The nanobody in this run covered a mixed surface on a Knr4/Smi1-like domain-containing protein: a helical stretch rich in aromatic and polar side chains, the strands beside it, and several acidic loops. All structures and changes in binding described here were predicted by computation, and none was measured.

Target sequence: MNYSQVEQFIKENVEDDDFTGRISIEKINEIQESLNVKLPESYKWFLKNYGAGGIYGVDILGHGKVSPRVVTVTENYRNHYGLIDGIVVIEYVDEFSYCLDTNKMEGGECPVILWENQEDYGRTVADNFLYFFMEELEESKENWEEDEDWEDEE

Starting nanobody: EVQLQASGGGFVQPGGSLRLSCAASGSTFDAYDIGWFRQAPGKEREFVSAIRADVKGRSYYADSVKGRFTISRDNSKNTVYLQMNSLRAEDTATYYCAPYFPGVPTIPPDYWGQGTQVTVSS

Backbone model:
Amino acid sequence: MNYSQVEQFIKENVEDDDFTGRISIEKINEIQESLNVKLPESYKWFLKNYGAGGIYGVDILGHGKVSPRVVTVTENYRNHYGLIDGIVVIEYVDEFSYCLDTNKMEGGECPVILWENQEDYGRTVADNFLYFFMEELEESKENWEEDEDWEDEE
Amino acid sequence: EVQLQASGGGFVQPGGSLRLSCAASGSTFDAYDIGWFRQAPGKEREFVSAIRADVKGRSYYADSVKGRFTISRDNSKNTVYLQMNSLRAEDTATYYCAPYFPGVPTIPPDYWGQGTQVTVSS
Repeated sequence: MNYSQVEQFIKENVEDDDFTGRISIEKINEIQESLNVKLPESYKWFLKNYGAGGIYGVDILGHGKVSPRVVTVTENYRNHYGLIDGIVVIEYVDEFSYCLDTNKMEGGECPVILWENQEDYGRTVADNFLYFFMEELEESKENWEEDEDWEDEE
Repeated sequence: EVQLQASGGGFVQPGGSLRLSCAASGSTFDAYDIGWFRQAPGKEREFVSAIRADVKGRSYYADSVKGRFTISRDNSKNTVYLQMNSLRAEDTATYYCAPYFPGVPTIPPDYWGQGTQVTVSS
């Protein structure tokens, strides 16, 4: 999996307002400082090129148009739900969240885990953010197309 | 942290309308999903509606209010609105707004401000 494959997927499917837009390296450094983490290279690539958001209902946290939602949400989880240091919330879905586990950084990448407001941090769903992101986009596109077929019949 | 204050409640006849406001103070209002909850006497607090801070501004509704209530968000005023139409007696409750994160099971108690009373009665 490489960045060009993901970039092409996005280019072919993106609509206006799907992403908040590029942010500077200074803003990325501010995020890292606020959370006291080093972010994986693939997530920094996402921030640098897209900011926050997604396609087909995917909503990856990052930097909003004004404020860094990834910081606000992660700090909220730390302060109120017992999230340990080094874990970064990148998406929340119903009763669970997807997080970067920067405590397991290797070669500039770290796993993406599923977290359900408990002490279990071993539920790895992807080896790195890039694989996670592309898999999320592909699955959501498939589900989106099924829903459109239903709506067209009605 | 964000501080939220609900207002706009009142006394209304069945079939009537009210608009509630959830006004925020704090520099990061646009980063928070905001939810409306309600509690009738003797009942547990229940979810009513939520609006996400995502780029699409997606909205969610409890089944009991779909088609009658509309949530909206104005980040320039740090305010979320709940337009309540076709009100029924069972909508009578104290309404609260709070930060809403569906990935976690509960909202911490210190987010619950004073609510605003909605009374629907003949």

Residues are numbered sequentially along each chain, not by an antibody scheme. Mutations always refer to the nanobody, and the starting design served as the first lead.

## Variant 1: T28N, D110E and Y111L

In CDR1, T28 only grazed the target's T72. In CDR3, D110 brushed the target's H80, while Y111 lay against H80 and hydrogen bonded to both it and N76.

The variant was expected to be a stronger binder and became the current lead. N28 settled against the target's S67, E110 hydrogen bonded to H80, and L111 still rested on H80 without the tyrosine's hydrogen bonds. Glutamate's extra reach may have helped, but the three mutations cannot be credited separately.

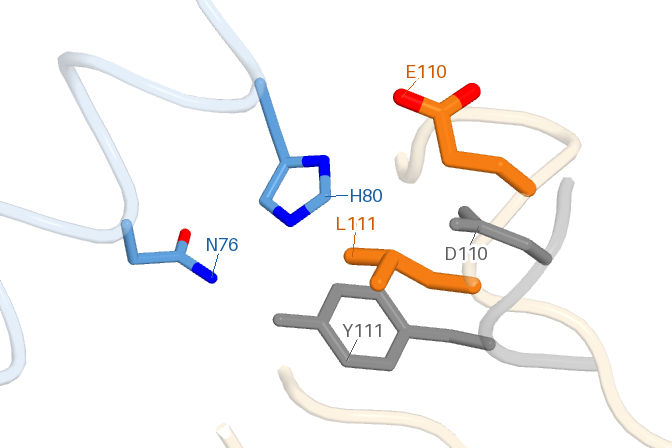
Y111L and D110E beside the target's N76 and H80, with old side chains in gray, new ones in orange and target residues in blue. The close-ups each come from a single predicted structure, whose polar contacts are dashed; the text counts only contacts that most of the models share.

## Variant 2: K56Y, P105W and P108Y

K56 in CDR2 formed a salt bridge with the target's D18. The CDR3 prolines P105 and P108 touched the target's N117 and Y81, respectively.

By the model, this combination was less likely to bind, and it was dropped. The pose shifted. The new Y56 met the target's G57, but neither CDR3 aromatic found a lasting partner. Giving up a salt bridge and two compact contacts probably outweighed the gain.

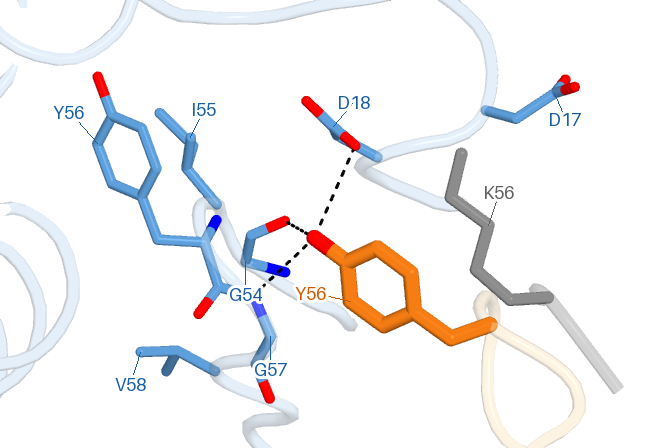
K56Y near the target's D17, D18 and G57.

## Variant 3: Y32G

The ring of Y32 in CDR1 leaned on T72 in the target's helix.

The glycine variant was far inferior by the score and was discarded. No reliable pose emerged, so its contacts could not be read. Removing the ring may have both emptied space at the interface and loosened CDR1.

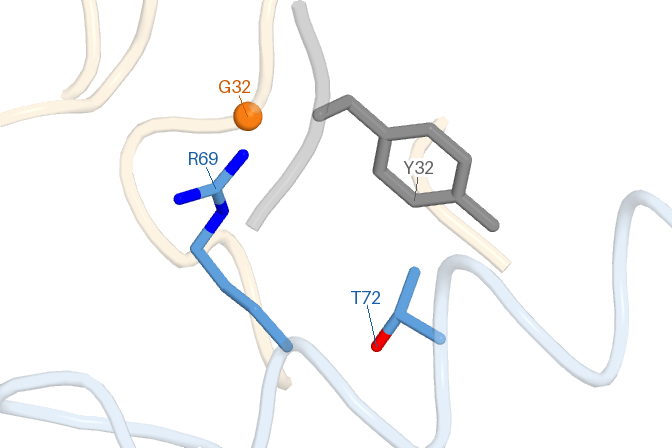
Y32G with the target's R69 and T72.

## Variant 4: D30W

D30, also in CDR1, hydrogen bonded to the target's S67.

Tryptophan here was expected to give a weaker binder, so D30 stayed. W30 lay across the target's V66 and S67 without that bond, and the nanobody's A31 traded packing against the target's R69 for a backbone hydrogen bond. This loop seemed better served by a small polar partner than by bulk.

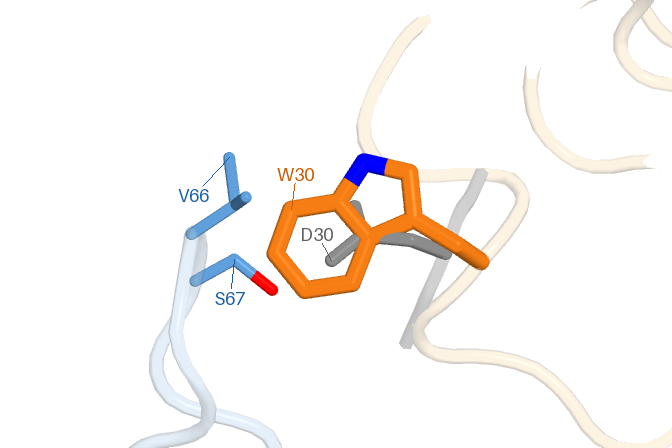
D30W next to the target's V66 and S67.

## Variant 5: A31I

The small CDR1 residue A31 nestled against the target's R69 and T72.

With isoleucine, the nanobody was much less likely to bind, by the model, and the lead was unchanged. I31 touched only T72. The nanobody also lost the hydrogen bond from D30 to the target's S67 and the contact from P105 to its N117. A branched side chain was probably too large for so close a fit.

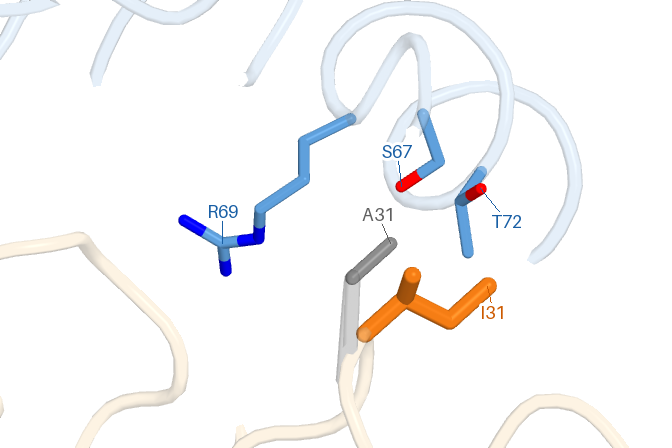
A31I among the target's S67, R69 and T72.

## Variant 6: P105K

P105 in CDR3 rested on the target's N117.

This variant was superior by the score and took over as the current lead. K105 lay along the target's E95 and formed a salt bridge with it. A long, positively charged side chain plausibly suited this acidic loop, where the tryptophan of variant 2 had found no hold.

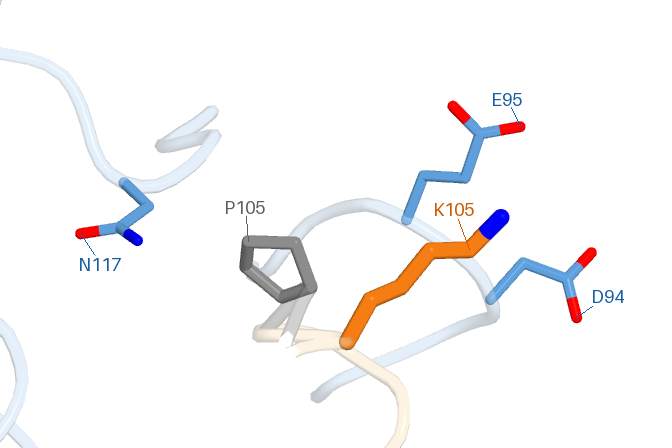
P105K with the target's D94, E95 and N117.

## Variant 7: Y32Q

In the current lead, the nanobody's Y32 still sat against the target's T72.

A much weaker binder was expected from glutamine, and it was not kept. Q32 hydrogen bonded to the target's N76 instead, and the nanobody's R58 gained a salt bridge to the target's D59, but its D33 stopped packing against the target's Y92. Together with the glycine result, this suggested that the ring provided support that new polar contacts could not replace.

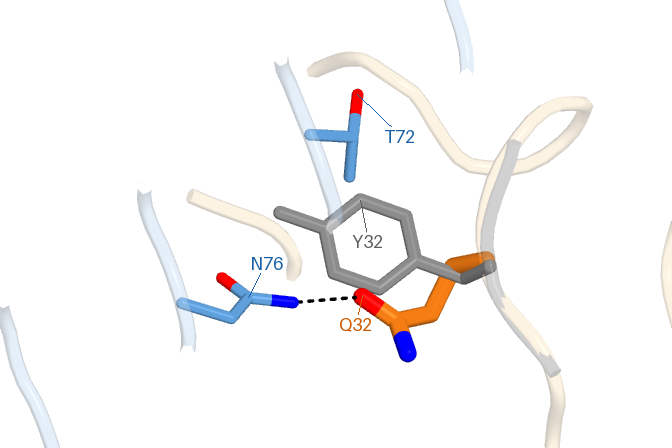
Y32Q beside the target's T72 and N76.

## Variant 8: F101W

F101 in CDR3 sat among the target's V73, N76, Y77 and Y92, where helix meets strand.

The model made the tryptophan variant more likely to bind, and it became the current lead. W101 kept the same neighbours, and its larger ring probably filled this largely hydrophobic site more fully. Elsewhere, the nanobody's E1 gained a hydrogen bond to the target's N79, K56 packed against its D18, and G103 moved its backbone hydrogen bond from the target's D94 to V93.

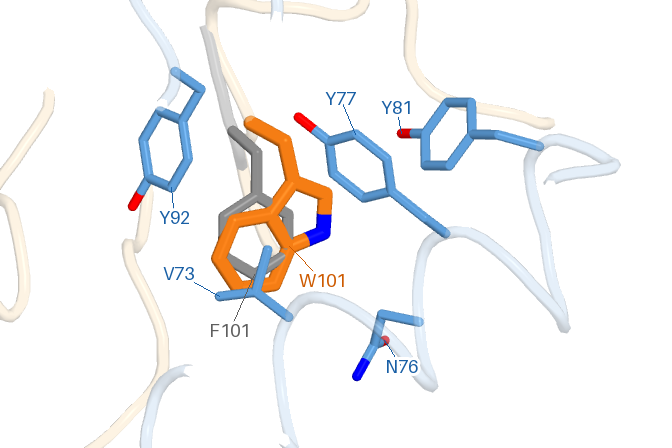
F101W surrounded by the target's V73, N76, Y77, Y81 and Y92.

## Variant 9: R52Y

R52 in CDR2 formed a salt bridge with the target's D59 and lay against its Y92, though it also came close to the like charge of its R69.

The variant was inferior by the score, so arginine remained. Y52 made no persistent contact, and the nanobody's D33 lost its packing against Y92. The salt bridge and packing were apparently worth more than relief from the nearby positive charge.

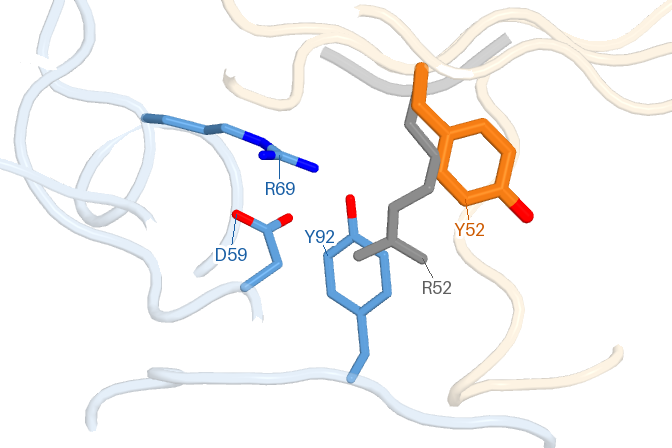
R52Y with the target's D59, R69 and Y92.

## Variant 10: R52Y and K105P

This variant paired the same replacement of R52, the partner of the target's D59 and Y92, with a return to proline at K105, which touched the target's E95.

It was expected to be a far weaker binder and was set aside. Y52 again found no partner, and P105 went back to the target's N117. Among other losses, the nanobody's W101 left the target's V73. The drop was larger than with R52Y alone, supporting the value of lysine at 105.

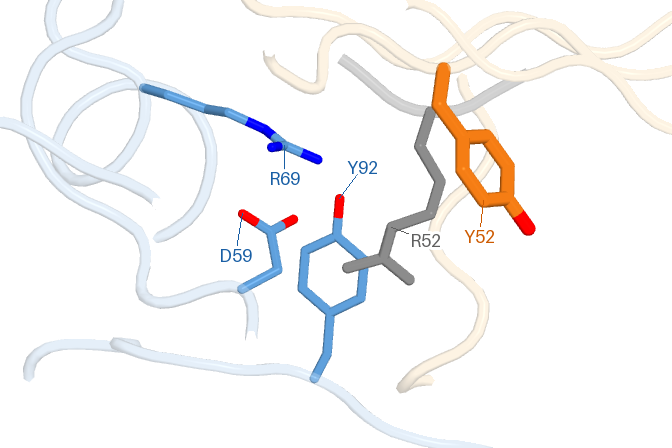
R52Y, one of the two mutations, near the target's D59, R69 and Y92.

## Variant 11: D54Y

D54 in CDR2 pressed against the target's D59, placing two negative charges close together.

By the model, tyrosine left the nanobody less likely to bind, and D54 was retained. Y54 hydrogen bonded to the backbone of the target's D17 and D18 and touched its G53 and D59. However, the nanobody lost K56's packing on D18, R58's hydrogen bond to the target's G57 and E1's bond to its N79. The ring may have won its contacts by displacing its neighbours.

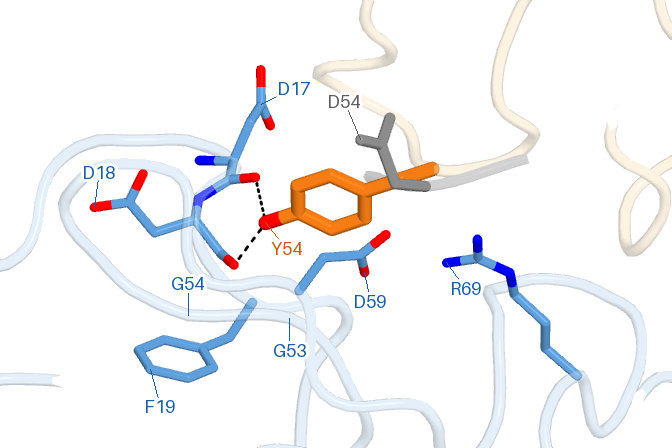
D54Y among the target's D17, D18, G53 and D59.

## Variant 12: V104D

V104 in CDR3 lay against two target tyrosines, Y77 and Y81.

Aspartate was far inferior by the score and was not carried forward. D104 touched and hydrogen bonded to Y81, but both it and the nanobody's W101 were out of contact with Y77. Burying a charge against aromatic rings probably cost more than a hydrogen bond could repay.

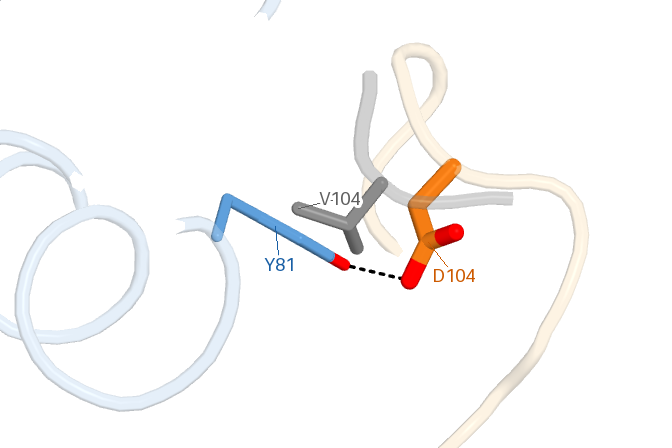
V104D beside the target's Y81, with the old binder laid onto the new pose.

## Variant 13: A31V, W101P and E110R

A31 touched the target's R69 and T72, W101 filled the site lined by its V73, N76, Y77 and Y92, and E110 hydrogen bonded to its H80.

This variant was far less likely to bind, by the model, and was dropped. It yielded no trustworthy pose. Crowding at 31, losing the ring at 101 and reversing the charge at 110 could each have contributed.

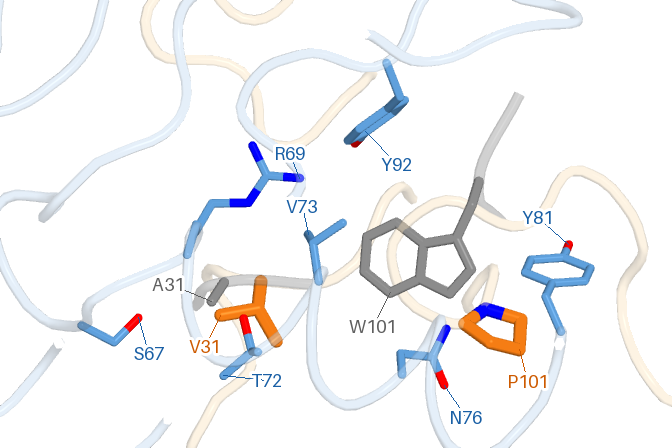
A31V and W101P with target residues including R69, T72, V73, N76 and Y92.

## Variant 14: G103V

G103 in CDR3 made a backbone-to-backbone hydrogen bond with the target's V93.

The valine variant was expected to be a weaker binder, so glycine stayed. V103 reached the target's Y77, E95, W115, E116 and N117, but the backbone bond disappeared, and the nanobody's V104 and K105 lost their contacts with Y77 and E95, respectively. Glycine probably allowed a loop shape that kept those neighbours in place.

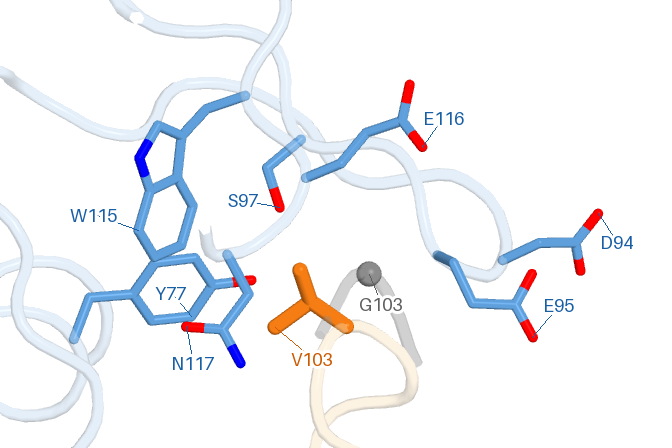
G103V near the target's Y77, E95, W115, E116 and N117.

## Variant 15: S59R and P102M

The nanobody's S59, in CDR2, had no regular contact with the target. P102 in CDR3 lay against the target's Y92.

The pair proved superior by the score and became the current lead. R59 likewise found no partner, while M102 stayed on Y92 and made a backbone hydrogen bond with the target's E95. The nanobody's R52 gained a bond to Y92's backbone, and G103 lost its bond to the target's V93. Methionine's flexibility or added positive charge facing an acidic protein may have helped, but neither was tested alone.

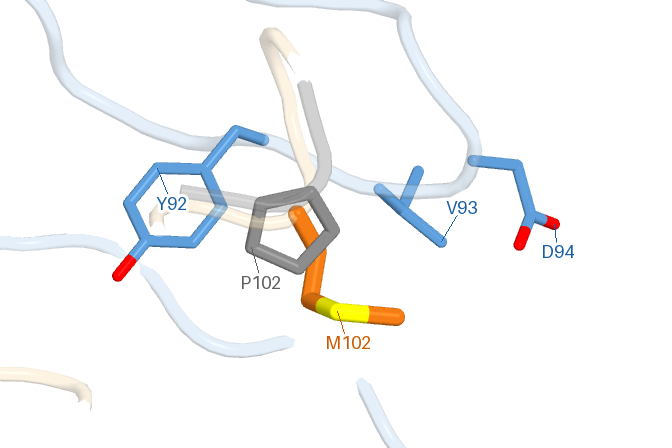
P102M alongside the target's Y92, V93 and D94.

## Variant 16: R59P and E110K

The nanobody's R59 had no stable target contact, whereas E110 hydrogen bonded to the target's H80.

The model rated this variant less likely to bind, and the lead held. P59 made no steady contact either, K110 only skimmed H80, and the nanobody's E1 lost its bond to the target's N79. Lysine may have been a poor partner for the histidine, though proline could also have strained CDR2.

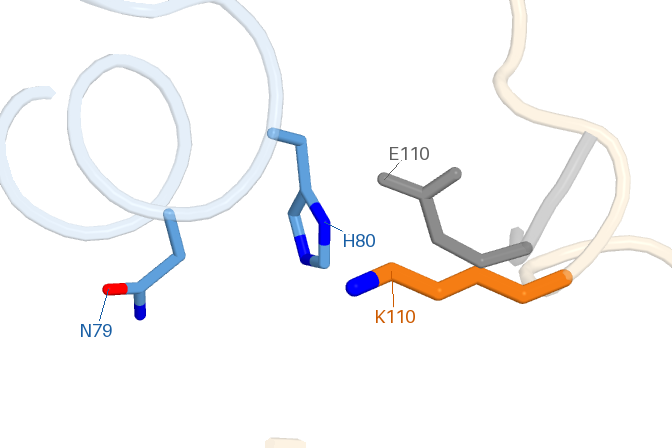
E110K beside the target's N79 and H80.

## What this target wants

The best design was variant 15, carrying T28N, S59R, F101W, P102M, P105K, D110E and Y111L. It had a confidently predicted interface and was expected to be a far stronger binder than the starting nanobody.

Final nanobody: EVQLQASGGGFVQPGGSLRLSCAASGSNFDAYDIGWFRQAPGKEREFVSAIRADVKGRRYYADSVKGRFTISRDNSKNTVYLQMNSLRAEDTATYYCAPYWMGVKTIPPELWGQGTQVTVSS

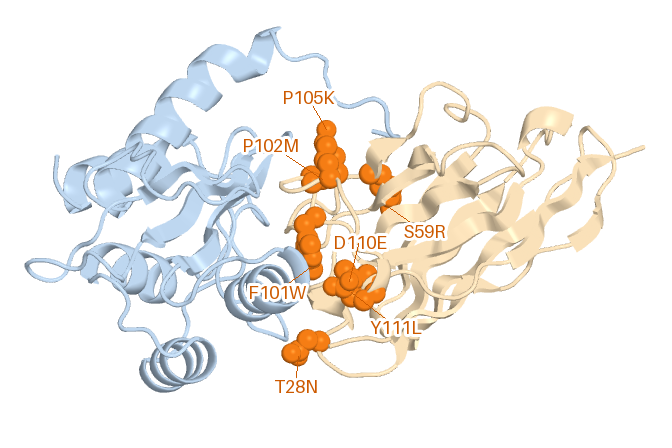
The final complex, with the target in pale blue, the nanobody in pale orange and side chains that differ from the start as orange spheres.

In CDR3, the predictions favored a large aromatic at 101 and a hydrophobic residue at 104 against the target's tyrosine-rich patch, glycine at 103, and lysine at 105 facing the target's E95. Methionine at 102 and glutamate at 110 also featured, though each arrived with other mutations.

In CDR1, they favored aspartate at 30 for the target's S67, and a small residue at 31 and tyrosine at 32 against its helix. In CDR2, they favored arginine at 52 opposite the target's D59. The salt bridges from the nanobody's D33 to the target's R69 and from K56 to its D18 persisted in the final design, but neither was tested alone.

The predictions argued against extra bulk at 30, 31, 54 and 103, a negative charge at 104, and removing the ring at 32 or the arginine at 52. New contacts tended not to pay when they displaced existing ones.